The target is a DUF3037 domain-containing protein.

Target sequence: MPAGEPFAYAVLRVIPDLERGECVNAGVVLFCRRARFLEARTAVDEARLHALAPTADGVAIAAYLRTLELIAAGDPAGGPVAAQEPSERFHWLVAPASTIVQPSTVHTGLTQDAPATLTRLMTRLVG

Starting antibody Fv, with heavy (H:) and light (L:) chains each numbered sequentially: VH: QVQLQESGPGLVKPSETLSLTCTVSGGGSLEGGYLYTWIRQSPGKGLEWIGHIFGGEYTEYNPSLKSRLTISIDTSKTQFSLKLSSVTAADTAIYYCVRIPFIRFKVIWGQGTMVTVSS VL: DIQMTQSPSSLSASVGDRVTITCQASQDIGDDLNWYQQKPGKAPKLLIYDTKKLQTGVPSRFSGSGSGTDFTFTISSLQPEDIATYFCQHDEDLPPAFGGGTKVEIK

Backbone model:
């Protein structure tokens, strides 16, 4: 039985108040080098965000998450990082940051279908 | 500084099991995002990838060795290990443990340990 | 399995010479090719990853180029400390594989 291909992922978390450090999961970025797959998918649960931070700027958060999706896709609208090779874009997306959107530590696994794995992770971790 | 150190017997009899351990120090627990890897180098043959373990439980093995090979991890001891059964003289080599990142290409090698298969 | 054919197997050159080593993959590996240096009695050391990217601390006299199936490693001006065996390596598919190596010596 085929074992699949190694992949890495991180959860993208919104931290509306950096001093408090409380977060809401809002996306997953997944890289499978052998399948040449890199995608970030985001979704903000407005009820959770509001419960955590009633004054959070949801529009600004959504725009920033959209930029991360564009960077993962290599779309020039995501800015200069989007022009880099997939492994470099993944590295940038999961690098430690002190912004209101931050990645988790990187996790790894095996996948036989990277898009399907990303969908499952979105459902389980974000959904 | 993260460091890797191989340990195990330097001499193994034919048909027995070669068993090596790699101790990872200087990095806390065994971190995610890395491929904890075994590579060997035989005299005159060059470098051969053996296999790796990642995500605490997932393995990939060189198909040429897969039937004889087990790689495992012990996170409580910050170690990962290699077992290769039914060894022959062809398995005589320097064995390296190697930490290879998914996200940053900063590769860390152990010093290597010579294993000789001989009666 | 993807085979890596590396040439030459050995070479001798003078200090200051330009040294070139080639690797050919049996199928398209994109830019998934790394170059390692191994000095006698030491573990291999990664010099170049993803065809042309220098690892931190690697002198700029080392470079890599190519894509697809044909790849080149160059030392622009050979130094005495560059005596080593050099290996190309792909990680495109299972199993990852190394070239046979090129032993570089000083005349």
């Amino acid at each position: 039985m085929p074992a699949g291909e190694p992949f890495a992922y991180a959860v993208l978390r919104v931290i509306p108040d950096l001093e408090r450090g409380e977060c809401v999961n809002a996306g997953v970025v997944l890289f499978c080098r052998r399948a040449r797959f890199l995608e970030a998918r985001t979704a903000v649960d407005e009820a959770r965000l509001h419960a955590l931070a009633p004054t959070a700027d949801g529009v600004a958060i959504a725009a920033y998450l959209r930029t991360l999706e564009l960077i993962a896709a290599g779309d020039p609208a995501g800015g200069p990082v989007a022009a880099q090779e997939p492994s470099e874009r993944f590295h940038w997306l999961v690098a430690p940051a002190s912004t209101i959107v931050q990645p988790s530590t990187v996790h790894t696994g095996l996948t036989q279908d990277a898009p399907a794995t990303l969908t499952r992770l979105m459902t389980r971790l974000v959904g | 500084q993260v460091q890797l150190q191989e340990s195990g017997p330097g001499l193994v009899k034919p048909s027995e099991t070669l068993s090596l351990t790699c101790t990872v120090s200087g990095g806390g627990s065994l971190e995610g995002g890395y491929l904890y890897t075994w590579i060997r180098q035989s005299p005159g043959k060059g470098l051969e990838w053996i296999g790796h373990i990642f995500g605490g439980e997932y393995t990939e093995y060189n198909p040429s060795l897969k039937s004889r090979l087990t790689i495992s991890i012990d996170t409580s001891k910050t170690q990962f290990s290699l077992k290769l059964s039914s060894v022959t003289a062809a398995d005589t080599a320097i064995y390296y443990c190697v930490r290879i990142p998914f996200i940053r290409f900063k590769v860390i090698w152990g010093q290597g340990t010579m294993v000789t298969v001989s009666s | 399995d993807i085979q890596m054919t590396q040439s030459p197997s050995s070479l001798s050159a003078s200090v200051g010479d330009r040294v070139t080593i080639t690797c050919q993959a049996s199928q398209d590996i994109g830019d998934d090719l790394n170059w390692y240096q191994q000095k006698p009695g030491k573990a291999p050391k990664l010099l170049i990853y993803d065809t042309k990217k220098l690892q931190t601390g690697v002198p700029s006299r080392f470079s890599g180029s190519g894509s697809g199936t044909d790849f080149t490693f160059t030392i622009s001006s050979l130094q005495p400390e560059d005596i080593a065996t050099y290996f190309c390596q792909h990680d495109e598919d299972l199993p990852p594989a190394f070239g046979g190596g090129t032993k570089v010596e000083i005349k």

Every structure and binding outcome here is a prediction, with no laboratory measurement behind it.

The first design swaps H:Phe102 to Met and L:Asp91 to Asn, and computed binding goes down sharply. In the starting antibody, H:Phe102 in CDR-H3 rests against the target's Pro6, Phe7, Ala8 and Thr108, while L:Asp91 in CDR-L3 forms a salt bridge with target Arg34. Met replaces a flat ring with a flexible chain, and Asn removes the charge. The variant cannot be placed reliably on the target, and either loss could be responsible.

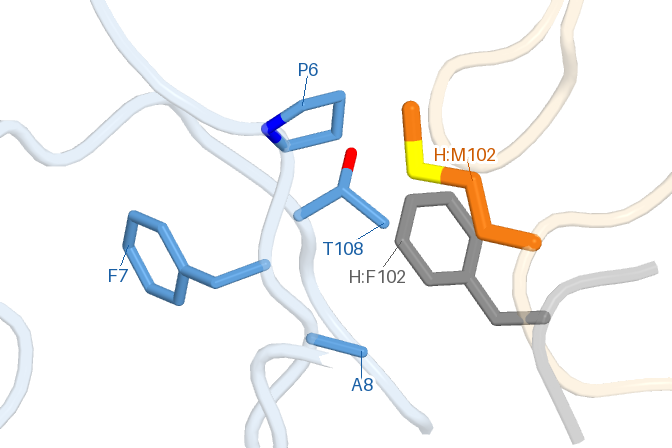
H:Phe102 to Met beside target Pro6, Phe7, Ala8 and Thr108, with the old side chain in gray, the new one in orange and target residues in blue. Each close-up shows one of several predicted models, with close polar atoms joined by dashes; the text counts only contacts that most of the models share.

Changing L:Leu94 to Asp gives a design predicted to bind far worse than the start. This CDR-L3 leucine only grazes target Arg34. An acid might seem a natural partner for that arginine, but no dependable complex emerges, and so faint an original contact does not explain the size of the drop.

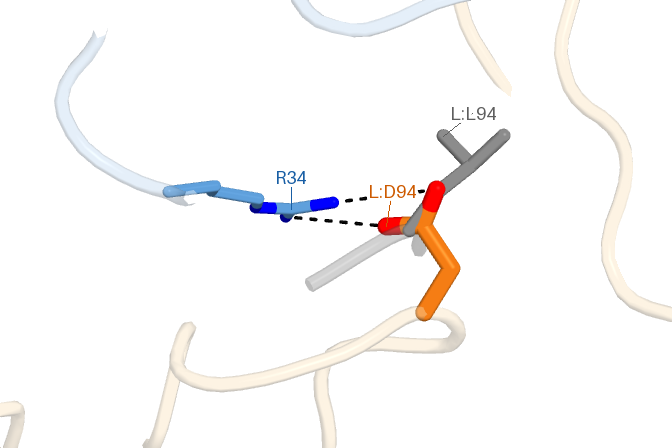
L:Leu94 to Asp, shown with target Arg34.

With H:Gly33 to Asn and H:Phe54 to Leu, computed binding goes down. H:Gly33 in CDR-H1 lies at the fringe of target Val106 and Thr108, and H:Phe54 in CDR-H2 covers target Pro6, Gly109 and Leu110. Leu may cover that nonpolar patch less well than a ring, or Asn may fit poorly where glycine was. The new binding geometry is too uncertain to tell.

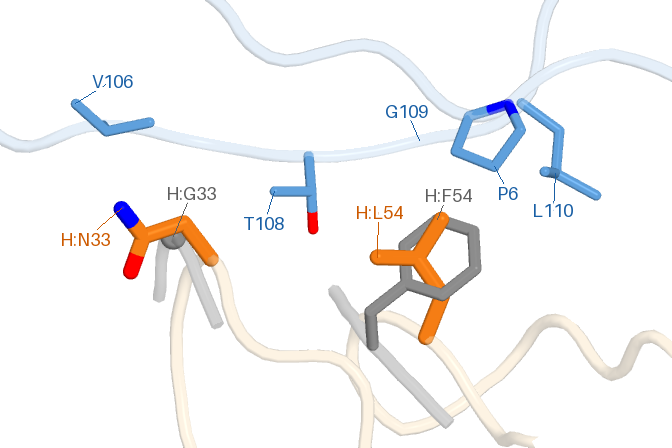
H:Phe54 to Leu and H:Gly33 to Asn near target Pro6, Val106, Thr108, Gly109 and Leu110.

The next design pairs H:Gly33 to Ser with H:Tyr58 to Asp and is predicted to bind better. The small serine settles against target Val106, which glycine hardly reached. In CDR-H2, H:Tyr58 lay across target Gly109 and Leu110, and the shorter Asp keeps only the leucine contact. Elsewhere, L:Asp50 loses its hydrogen bond to target Ser87. The closer fit at Val106 is a plausible source of the gain, though neither swap is tested alone. Both are carried forward in the working design.

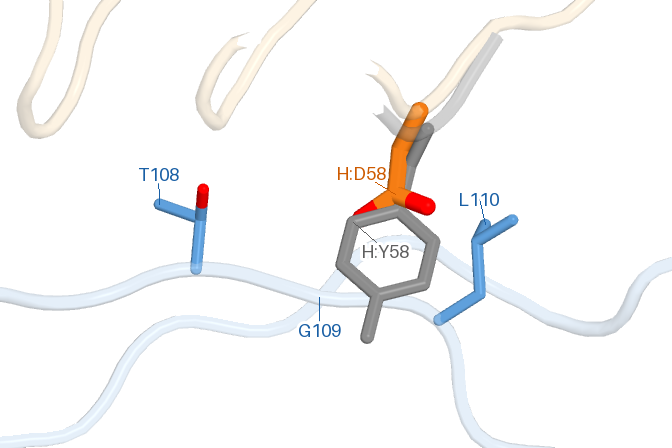
H:Tyr58 to Asp alongside target Thr108, Gly109 and Leu110.

Swapping H:Phe54 to Gly and H:Phe102 to Trp sends computed binding far below that of the working design. Glycine removes the ring that covered target Pro6, Gly109 and Leu110, while Trp puts a larger ring system where Phe met target Pro6, Phe7 and Thr108. One swap could leave a hollow and the other could crowd its neighbours, but there is no trustworthy bound structure in which to check.

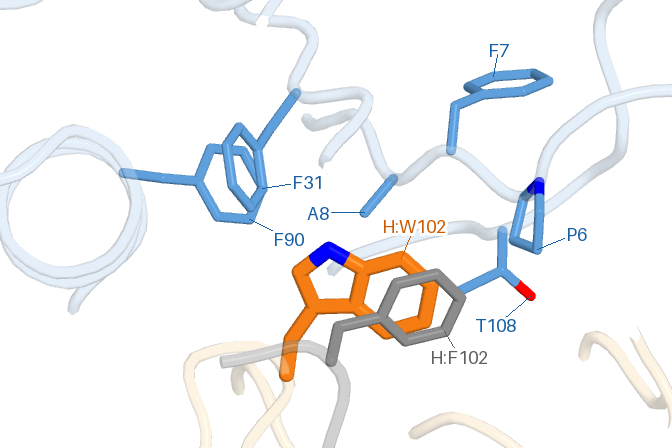
H:Phe102 to Trp among target Pro6, Phe7, Ala8, Phe31, Phe90 and Thr108.

Two charge reversals in CDR-H2, H:Asp58 to Arg and H:Glu60 to Arg, make computed binding go down steeply. H:Asp58 was touching target Leu110. H:Glu60 lay against target Pro6 and formed a salt bridge with Arg34, although it also sat near the target's acidic Glu5. An arginine at H:60 could suit Glu5, but it would be expected to repel Arg34. That remains an inference, since the variant has no well-defined position on the target and both residues change together.

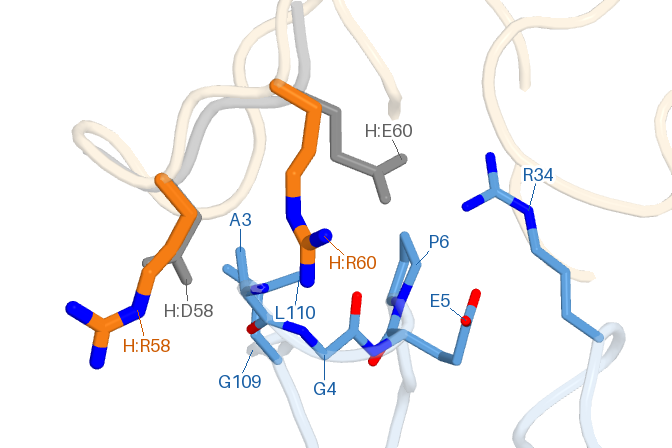
H:Glu60 to Arg and H:Asp58 to Arg, laid onto the earlier design's pose, near target Glu5, Pro6, Arg34 and Leu110.

A design with H:Ile103 to Leu and L:Lys53 to Tyr is predicted to bind worse. In CDR-H3, Ile leaned on target His91, whereas Leu meets Phe90. In CDR-L2, the lysine lay along target Glu85 and Glu88 and made a salt bridge with the latter, which the neutral Tyr only brushes. The backbone hydrogen bond from H:Gly55 to target Thr108 also disappears. Taking a positive charge away from this acidic patch probably contributes to the decline.

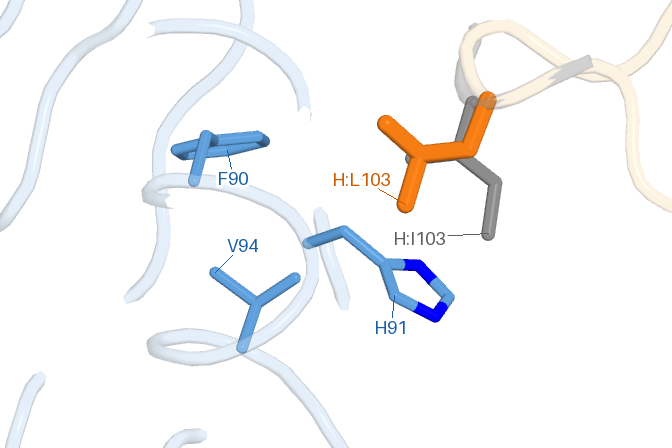
H:Ile103 to Leu with target Phe90, His91 and Val94, the old binder laid onto the new pose.

In CDR-L3, L:Glu92 to Trp and L:Asp93 to Leu together bring computed binding down. The glutamate's salt bridge with target Arg36 gives way to a Trp ring resting on the same arginine. L:Asp93 had a marginal contact with target Arg34, and Leu finds no lasting partner. Trading two acids for greasy side chains may suit this arginine-rich surface poorly, though their separate effects are unknown.

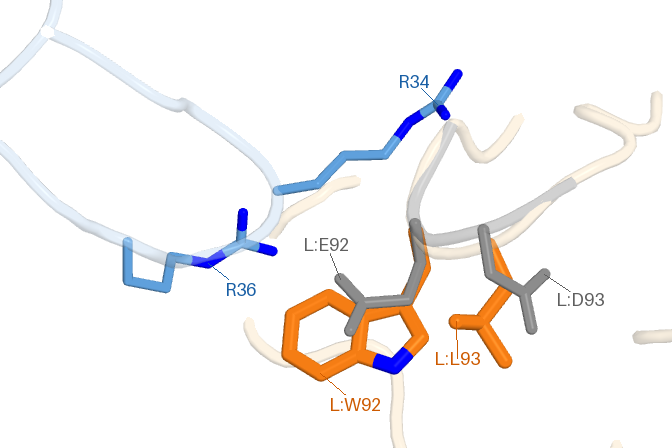
L:Glu92 to Trp and L:Asp93 to Leu, with target Arg34 and Arg36.

On its own, L:Gly30 to Tyr makes computed binding go up. The glycine in CDR-L1 scarcely reached target Arg36, and the tyrosine now lies against it. Aromatic rings pair well with arginine's flat, charged end, and this one is added while L:Glu92 keeps its salt bridge to the same residue. The extra contact is the likely reason for the gain, and L:Tyr30 joins the working design.

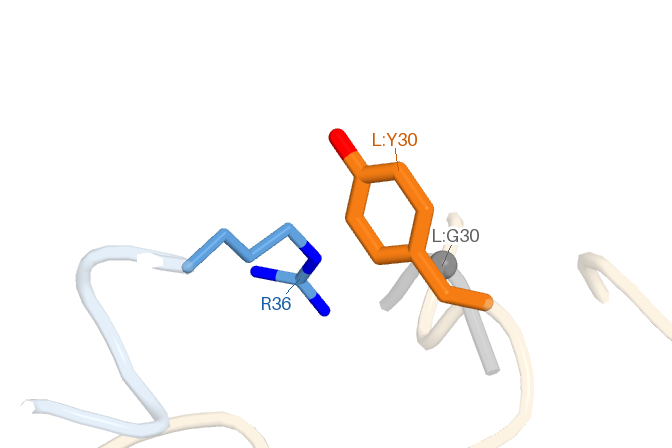
L:Gly30 to Tyr next to target Arg36.

After a swap of H:Gly32 to Asn, the antibody is predicted to bind worse. Like the glycine, Asn only skims target Val106 and Thr108. Its neighbour H:Ser33 loses its hold on Val106, although L:Asp50 regains the hydrogen bond to target Ser87. Glycine allows backbone shapes that other residues resist, so a side chain here may disturb how CDR-H1 sits.

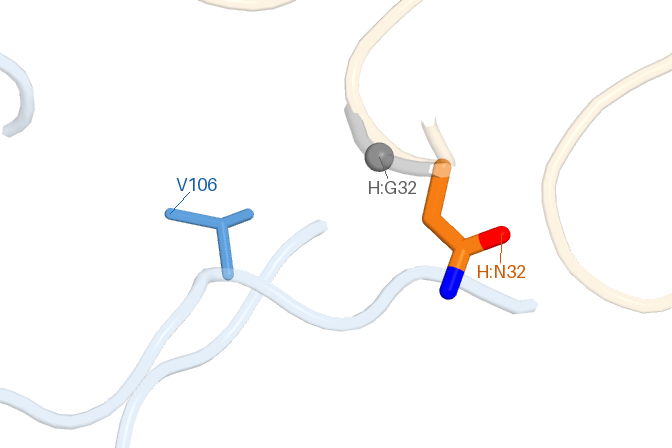
H:Gly32 to Asn near target Val106.

Combining L:Asp91 to Glu with L:Glu92 to Trp drives computed binding a long way down. In the working design, L:Asp91 nestles against target Arg33, makes a backbone hydrogen bond to it, and forms salt bridges with both Arg33 and Arg34. Glu has the same charge and is one carbon longer, yet it hardly engages either. L:Trp92 again replaces the salt bridge to target Arg36 with a ring contact.

Other contacts shift too. L:Asp31 pairs with target Arg36, L:Asp50 bonds to target Ser87, and the backbone hydrogen bond to target Thr108 passes from H:Gly55 to H:Gly32. These gains do not compensate, which suggests that side-chain length matters at L:91, though the Trp may share the blame.

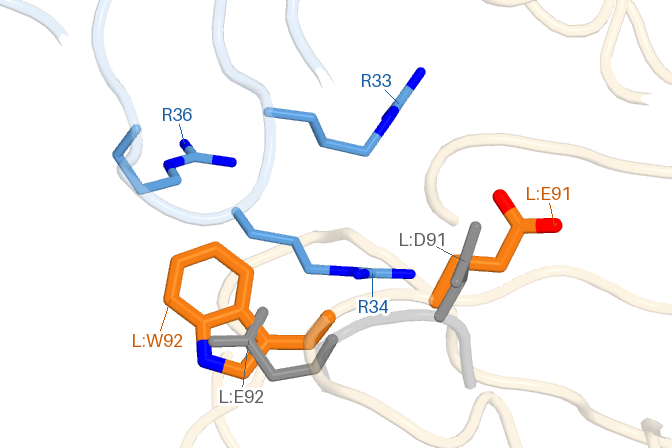
L:Asp91 to Glu and L:Glu92 to Trp beside target Arg33, Arg34 and Arg36.

With H:Gly32 to Ser and H:Thr59 to Asp, the design is predicted to bind worse. Where glycine made only glancing contact, Ser hydrogen-bonds to the backbone of target Val106 and uses its own backbone to bond to Thr108. L:Asp50 also picks up target Ser87, while H:59 stays at the edge of target Leu110 as either Thr or Asp. These contacts do not explain the decline. The cost may lie in losing glycine's flexibility or in adding the charge.

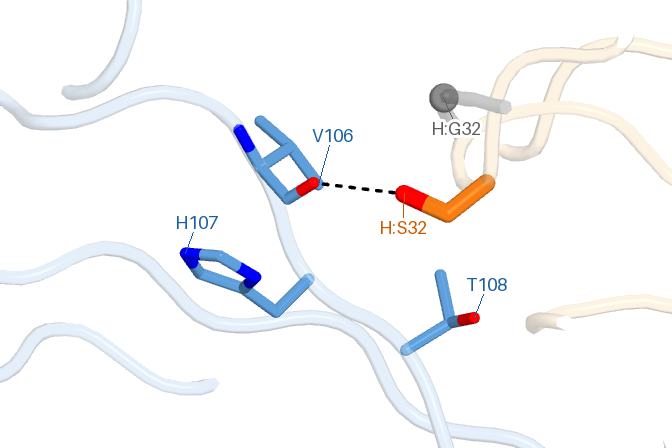
H:Gly32 to Ser with target Val106, His107 and Thr108.

Swapping L:Asp32 to Tyr and L:Glu92 to Lys sends computed binding up. L:Asp32 in CDR-L1 had a salt bridge with target Arg33, and Tyr instead lies along that arginine and hydrogen-bonds to its backbone. At L:92, the salt bridge to target Arg36 is gone and Lys only grazes Arg34. L:Asp91 also loses its bridge to target Arg34. Exposed salt bridges often contribute little because water competes for the charges, so the tyrosine's fit may outweigh these losses. Neither swap can be credited separately, and both enter the working design.

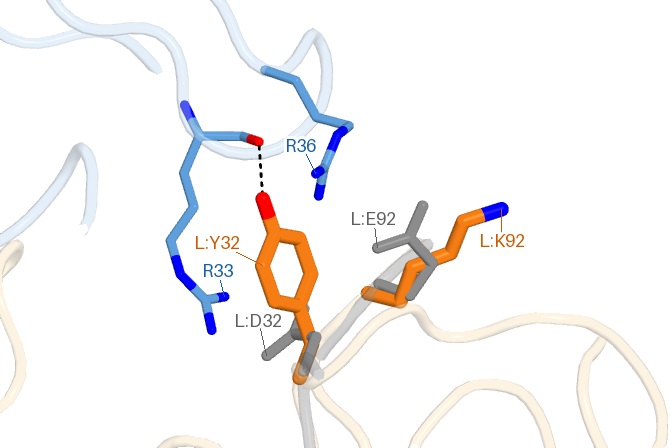
L:Asp32 to Tyr and L:Glu92 to Lys near target Arg33 and Arg36.

The pairing of H:Gly32 to Pro and L:Asp93 to Ser is predicted to bind worse. Pro turns a faint contact with target Thr108 into a backbone hydrogen bond, Ser stays as peripheral to target Arg34 as Asp was, and L:Lys53 settles against target Glu88. Nothing in those contacts accounts for the loss. It does fit a preference for flexible glycine at H:32, as the Asn and Ser designs do, although only Asn is tested alone.

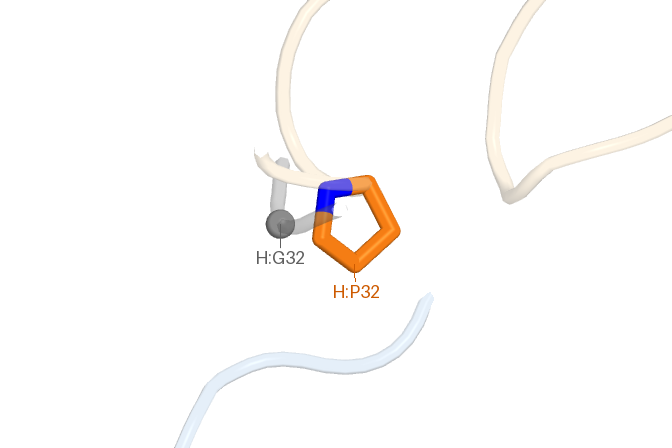
H:Gly32 to Pro, with no target residue close enough to be drawn.

When H:Glu60 to Asn accompanies L:Leu94 to Asp, computed binding goes down heavily. Asn gives up the glutamate's contacts with target Pro6 and Arg34 and makes no stable replacement. L:Asp94 forms a salt bridge with Arg34, which Leu only brushed, and L:Asp91 gains a salt bridge and a backbone hydrogen bond to it as well. Farther away, H:Ser33 leaves target Val106, H:Ile103 leaves target His91, and L:Lys53 touches target Glu85 but loses its bridge to Glu88. Engaging Arg34 from the light chain may pull the rest of the interface out of place, and L:Asp94 also fared badly on its own. Neither swap is kept.

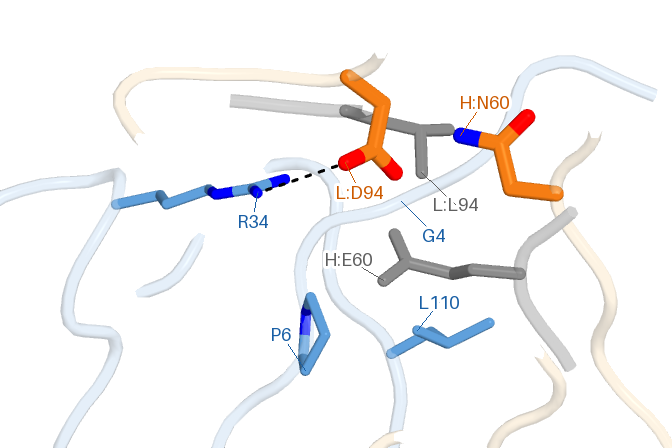
H:Glu60 to Asn and L:Leu94 to Asp among target Gly4, Pro6, Arg34 and Leu110.

The best design overall carries H:Gly33 to Ser, H:Tyr58 to Asp, L:Gly30 to Tyr, L:Asp32 to Tyr and L:Glu92 to Lys. It is predicted to bind far better than the start, and its interface is modelled with confidence.

Final sequence: VH: QVQLQESGPGLVKPSETLSLTCTVSGGGSLEGSYLYTWIRQSPGKGLEWIGHIFGGEDTEYNPSLKSRLTISIDTSKTQFSLKLSSVTAADTAIYYCVRIPFIRFKVIWGQGTMVTVSS VL: DIQMTQSPSSLSASVGDRVTITCQASQDIYDYLNWYQQKPGKAPKLLIYDTKKLQTGVPSRFSGSGSGTDFTFTISSLQPEDIATYFCQHDKDLPPAFGGGTKVEIK

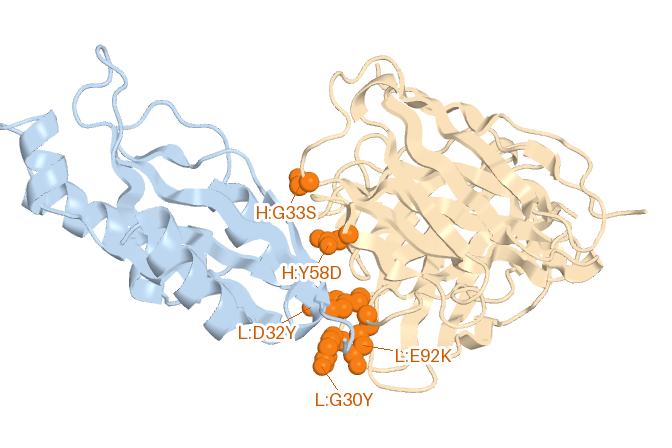
The whole final complex, with the target in pale blue, the binder in pale orange and the side chains that differ from the start as orange spheres.

On the heavy chain, the predictions favor phenylalanines at H:54 and H:102 to cover the target surface around Pro6, and Ile at H:103 against the target's Ser87, Phe90 and His91. They also favor Glu at H:60 to pair with target Arg34. The evidence for each comes from paired swaps, so their individual weights are uncertain. A small Ser at H:33 reaches target Val106, the backbone of H:Gly55 bonds to target Thr108, and Asp is accepted at H:58.

On the light chain, the predictions favor tyrosines at L:30 and L:32 against target Arg36 and Arg33, a short Asp at L:91 for Arg33, and Lys at L:53 opposite target Glu88. They argue against replacing H:Gly32 or putting Asp at L:94 and, less directly, against Trp at L:92, where Lys is accepted. Across these predictions, the target's arginines do not need an acid at every nearby position, and an added hydrogen bond or salt bridge is no guarantee of a better design.